An exposed stretch of β-strand poses a mixed chemical problem: its backbone needs hydrogen-bond partners, while the hydrophobic and charged side chains around it need different kinds of neighbours. Such a surface is the site here on bacterial small ribosomal subunit protein uS5, and the binder is a 67-residue minibinder. All structures and binding effects described below are computed, and none has been measured.

Target sequence: MGEHSVTSQNNDRSDNETPLQPAVSGVERTLDESAQELVEQVVAVNRSSKVVKGGRNFSFSALVVVGDKHGRVGMGFGKANEVADAIRKGGEQARRSLIKVPMFKSTVTHLVNYTFRGSKVMVRPASEGTGLIAGGGMRAVLELAGIKDVLAKSLGSKNAVNVVKATFEALKDLRTKKEILAKRGICAL

Starting binder sequence: DDEENRLVKLMATLEYGDKPIVITMTVLAKDEEELEKEFLKSVEKLKDYLFKKSGLPVRIILKKYRQ

Co-folded model of the target and the binder:
Amino acid sequence: MGEHSVTSQNNDRSDNETPLQPAVSGVERTLDESAQELVEQVVAVNRSSKVVKGGRNFSFSALVVVGDKHGRVGMGFGKANEVADAIRKGGEQARRSLIKVPMFKSTVTHLVNYTFRGSKVMVRPASEGTGLIAGGGMRAVLELAGIKDVLAKSLGSKNAVNVVKATFEALKDLRTKKEILAKRGICAL
Amino acid sequence: DDEENRLVKLMATLEYGDKPIVITMTVLAKDEEELEKEFLKSVEKLKDYLFKKSGLPVRIILKKYRQ
């Protein structure tokens, strides 16, 4: 049932969390917000060689993805004069950009496409046991989101930042299974 | 059009605990010798960062690609 929760039981030690409601009736439950441990992955680092006034101003850029492997993933891009600072800034940005990815069991709910600056990505559901089939940057986003079975493909630009961003935006377009079924019921499709 | 204006890509793969990270820098061939030294310093800084964060030894693989 989503993320682990550490609730200080602040009344008695009521030790029975038995659901009193009898069945599945489309009840939506707010997921537990106790998952504070995020896995951080540096996807790529690039060192700028640009000449600026003074001729010695090099900088680093770091593409960082964070996720809890339980449906939350974020990405960030940090830039700094030191590599550790670039990574730290990227991680901070990634933590601020966390999204919740709708999933169905171990895969995504439906096919999504997204294009960002010439990088087109396609993410589609896969059956259990297929595994995570994706190129490097896409893999980091999908894996840290907790998706275990998925087919992903990128076309066009191979720029890591654009590919990761396109993947992240594609995941934002996912809808829950409940949302998909409600739409069909309305339209009698 | 001469070799000094060709692009050279400097690349280091840092491996720690089965997780590779790639750091790159693209330079003009005429600047290769000078900027390679700066690139290697950057690789060492990244290695130190990864070791401090993970506690795992970091293996470095260097490659150079011309044009």

Each mutant is made from, and compared with, the current lead, the best design up to that point. The starting binder is the first lead, and its placement on the target is uncertain.

The S42E mutant is predicted to bind less tightly than the current lead. The mutation puts a longer, negatively charged side chain in the binder's first helix. Neither version docks reliably, so contacts cannot explain the loss.

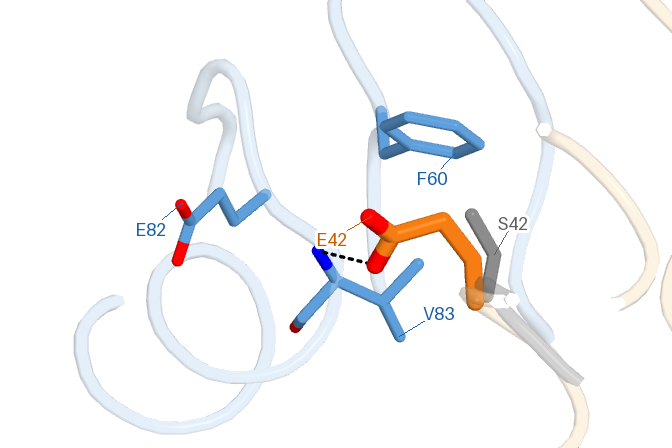
S42E near target F60, E82 and V83, with the old binder laid onto the new pose; in close-ups the old side chain is gray, the new one orange and target residues blue. Only one of the repeated predictions is pictured each time, with dashes for its possible hydrogen bonds; some don't hold up in repeat predictions, and the text doesn't count them.

For S42Q, the computed verdict is a loss. Glutamine is about the size of glutamate but neutral, which suggests that charge alone is not the trouble, although the pose is still unresolved.

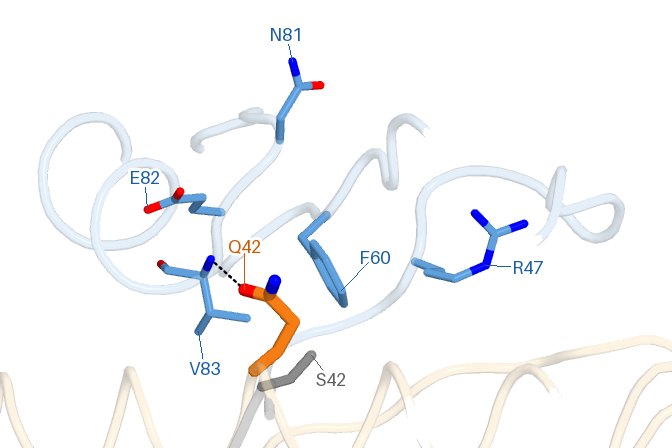
S42Q with target R47, F60, N81, E82 and V83.

Predicted engagement of the target wanes with L46V. In the same helix, valine shortens the hydrophobic side chain and branches at the β-carbon, which helices tend to disfavor. Without a dependable pose, either is only a possible cause.

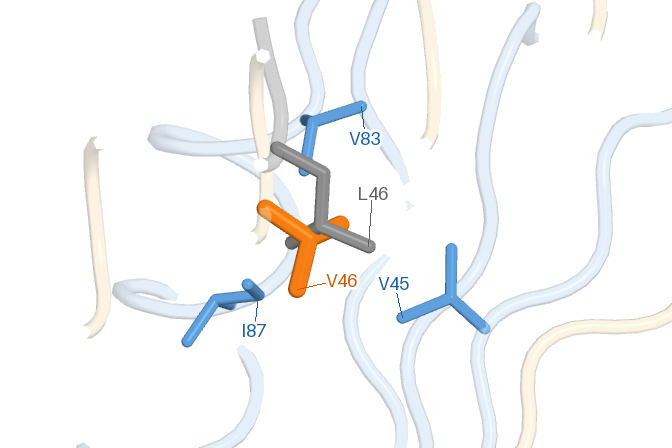
L46V with target V45, V83 and I87.

According to the model, L46T likely diminishes binding. Threonine resembles valine in shape and adds a hydroxyl. The placement remains uncertain, but both results are consistent with a preference for leucine over short, β-branched residues.

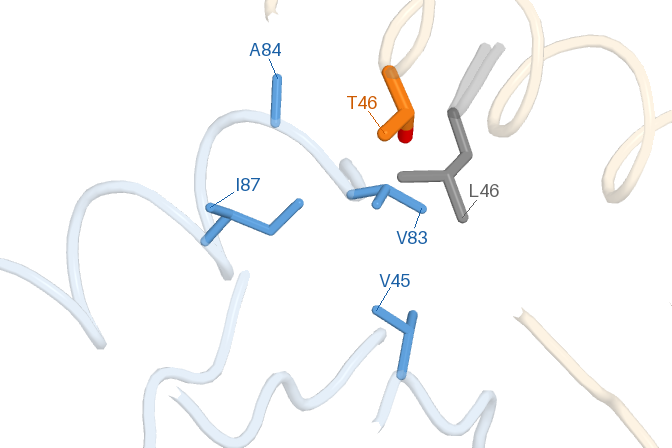
L46T with target V45, V83, A84 and I87.

The binder with F39I is predicted to underperform the current lead. An aromatic ring in the first helix gives way to a smaller aliphatic group. There are no trustworthy contacts to show why this matters.

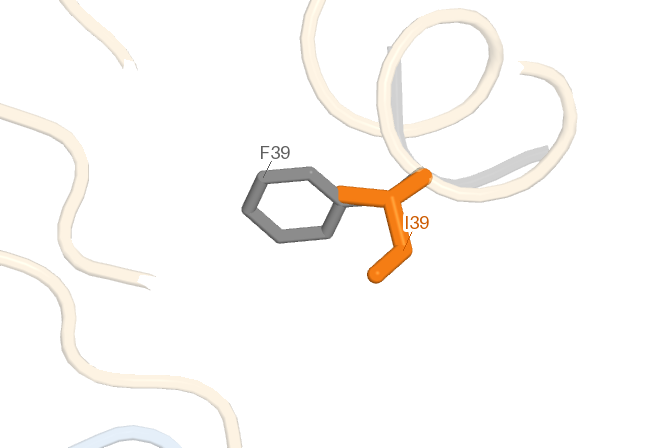
F39I, with the old binder laid onto the new pose and no target residue close enough to be drawn.

If S42G is applied, binding is expected to go down. Glycine removes the side chain and may loosen the helix, though the complex is again poorly defined. In this background, serine does better than both the smaller and the larger replacements.

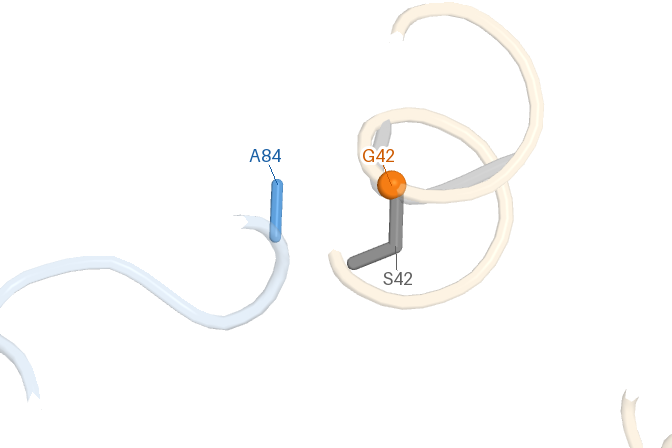
S42G near target A84, with the old binder laid onto the new pose.

The T24Y mutant is modelled as binding less tightly than the current lead. It trades a β-branched residue, well suited to the binder's second strand, for a bulky aromatic one. Neither form settles into a credible pose, so the cause is unknown, and the starting binder remains the lead.

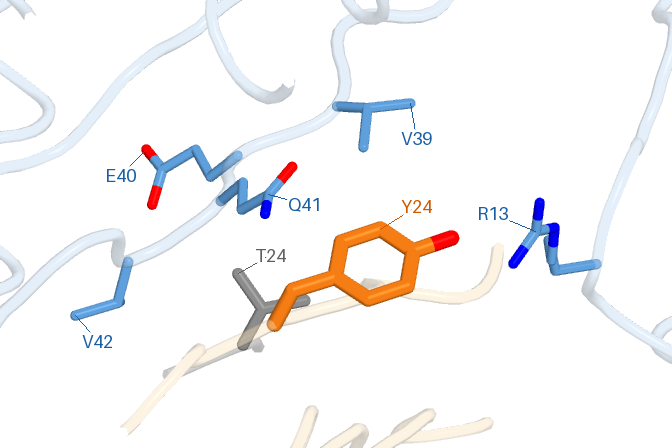
T24Y near target R13, V39, E40, Q41 and V42, with the old binder laid onto the new pose.

For I23M, the computed verdict is a large gain. The binder now adopts a well-defined pose, in which M23, on the second strand, rests against target V45 and F60. Methionine is longer and more flexible than isoleucine, and plausibly fits this hydrophobic patch in a way the branched side chain cannot. The mutant becomes the current lead.

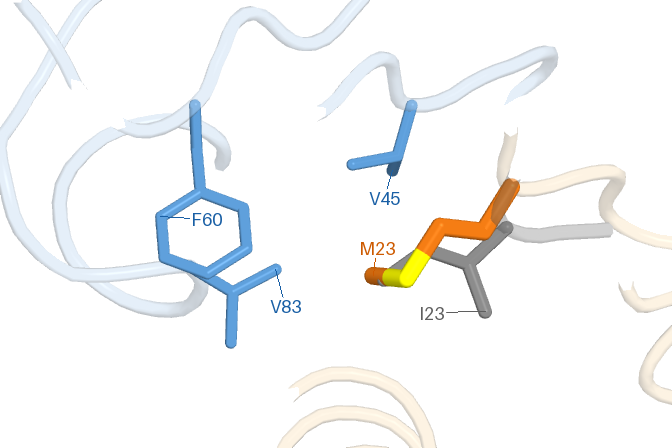
I23M with target V45, F60 and V83.

Predicted engagement falls sharply with S42I. In the lead, binder S42 hydrogen-bonds to target R47 and lies against target F60; with isoleucine, the defined pose is lost altogether. Together with the glutamate and glutamine results, this suggests little room for a larger side chain, while the glycine result shows that smallness alone is not enough. Serine stays.

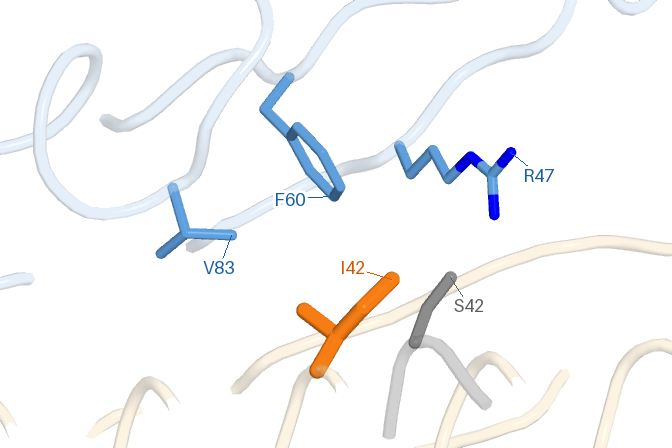
S42I with target R47, F60 and V83.

The model indicates that I21A likely enhances binding by a wide margin. On the second strand, I21 sits against target V42, whereas A21 only grazes target V42 and V43. Nearby, binder K19 gains a contact with target Q41. One inference is that removing bulk lets this end of the strand seat better, outweighing the lost side-chain packing. A21 is carried forward with M23.

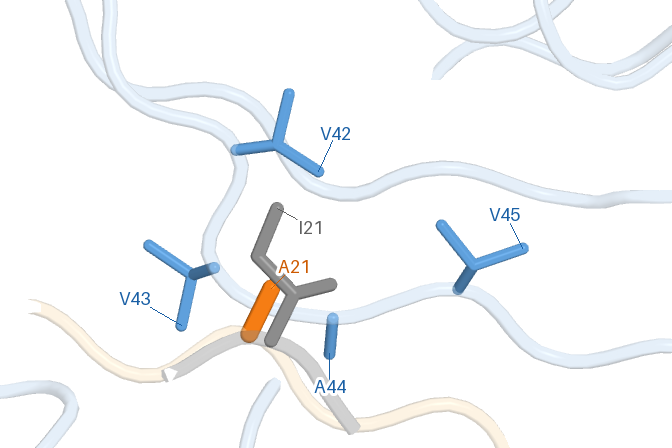
I21A with target V42, V43, A44 and V45.

The binder with M25E is predicted to outbind the current lead. Further along the same strand, M25 contacts target R47, S49 and F58. E25 keeps only the R47 contact, but adds a salt bridge to it. Meanwhile, binder E38 loses its salt bridge and backbone hydrogen bond to R47, and binder S42 loses its hydrogen bond to that residue. The arginine thus changes partners, and the net gain suggests that a carboxylate on the strand is better placed to meet it. E25 joins the lead.

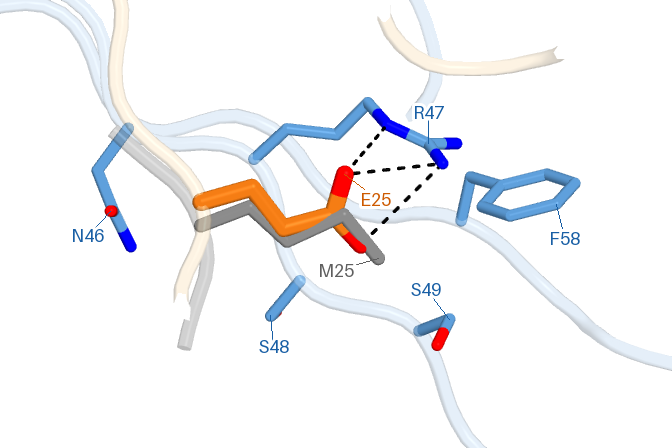
M25E with target N46, R47, S48, S49 and F58.

If E25D is applied, binding is expected to drop. Aspartate retains both the packing and the salt bridge with target R47. Binder E38 even regains its backbone hydrogen bond to R47, and binder F39 comes to rest against that residue, so these contacts do not explain the loss. The shorter side chain may make the charge pair with poorer geometry. Glutamate is retained.

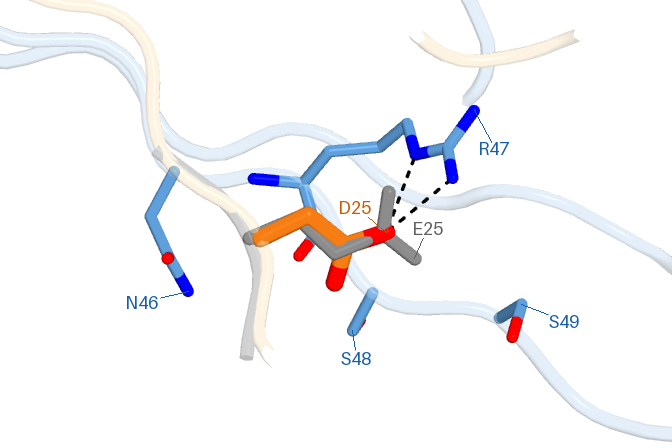
E25D with target N46, R47, S48 and S49.

The E38L mutant is predicted to bind about as tightly as the current lead. Like glutamate, leucine at this first-helix position leans on target F58. It also forms a backbone hydrogen bond with target R47, and the hydrogen bond from binder S42 to R47 returns, without net benefit. The charge at position 38 appears dispensable in this background, and the lead is unchanged.

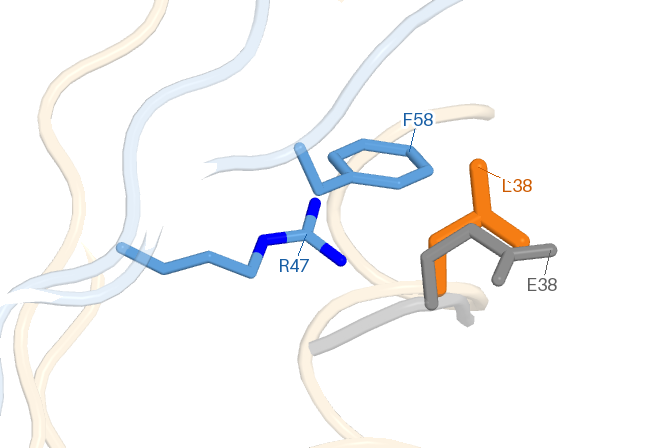
E38L with target R47 and F58.

For E38V, the computed verdict is a loss. Valine touches target R47 but gives up the contact with target F58 that glutamate and leucine share. Since leucine removes the charge at no cost, the likelier causes are valine's shorter reach or its poorer fit to a helix. E38 stays.

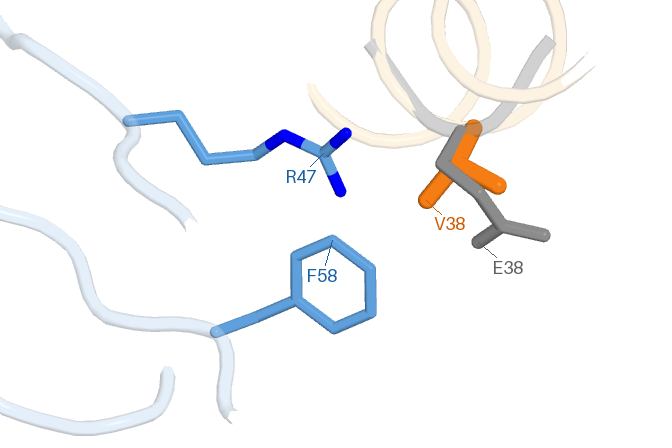
E38V with target R47 and F58.

Predicted engagement persists essentially unchanged with E34D. In the first helix, E34 lies along target R56 and forms a salt bridge with it, whereas D34 makes no lasting contact with the target. That pairing apparently contributes little, perhaps because binder D31 can also pair with R56. The mutation is not carried forward.

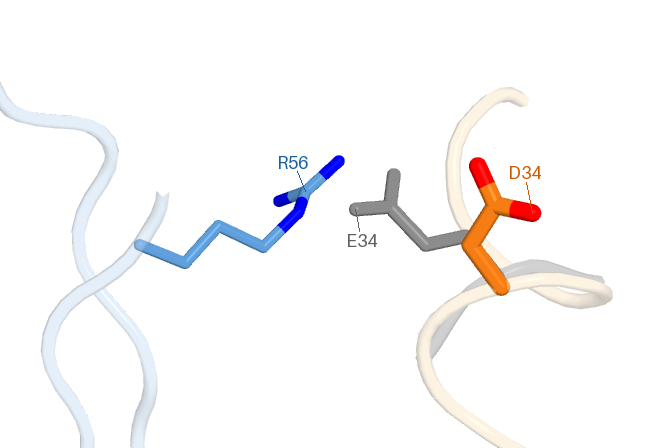
E34D with target R56.

The best design overall carries I21A, I23M and M25E. It has a confidently modelled interface and is predicted to bind far better than the starting binder.

Final binder sequence: DDEENRLVKLMATLEYGDKPAVMTETVLAKDEEELEKEFLKSVEKLKDYLFKKSGLPVRIILKKYRQ

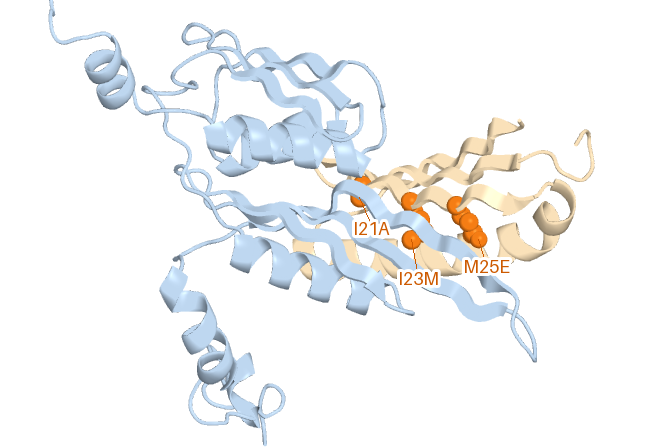
The whole final complex, with the target pale blue, the binder pale orange and the side chains changed by I21A, I23M and M25E as orange spheres.

The predictions favor a binder that pairs a strand with the target's strand and lays a helix over the adjoining side chains. Binder V22 makes backbone hydrogen bonds with target V43 and V45, while binder T24 makes them with target V45 and R47 and also hydrogen-bonds to target N46. Around this pairing, the preferred side chains are a small alanine at 21, a flexible, hydrophobic methionine at 23 against target V45, and a glutamate at 25 to meet target R47.

In the helix, the modelled interface places binder L35 against target R56 and F58, binder L46 against target V45 and V83, and binder Y49 against target A84 and I87, with a hydrogen bond to target E40. Position 42 favors serine beside target F60. Position 38 accepts glutamate or leucine, both of which reach target F58. Binder D31 and E34 supply negative charge to target R56, although the E34 salt bridge appears expendable.

The predictions disfavor isoleucine at 21 and 23, aspartate at 25, valine at 38 and especially isoleucine at 42. On the weaker evidence of poorly defined complexes, they also disfavor tyrosine at 24, isoleucine at 39, glycine, glutamate or glutamine at 42, and valine or threonine at 46. Extra contacts do not by themselves raise predicted affinity at this site, where the length and shape of each side chain appear to matter as much as its chemical class.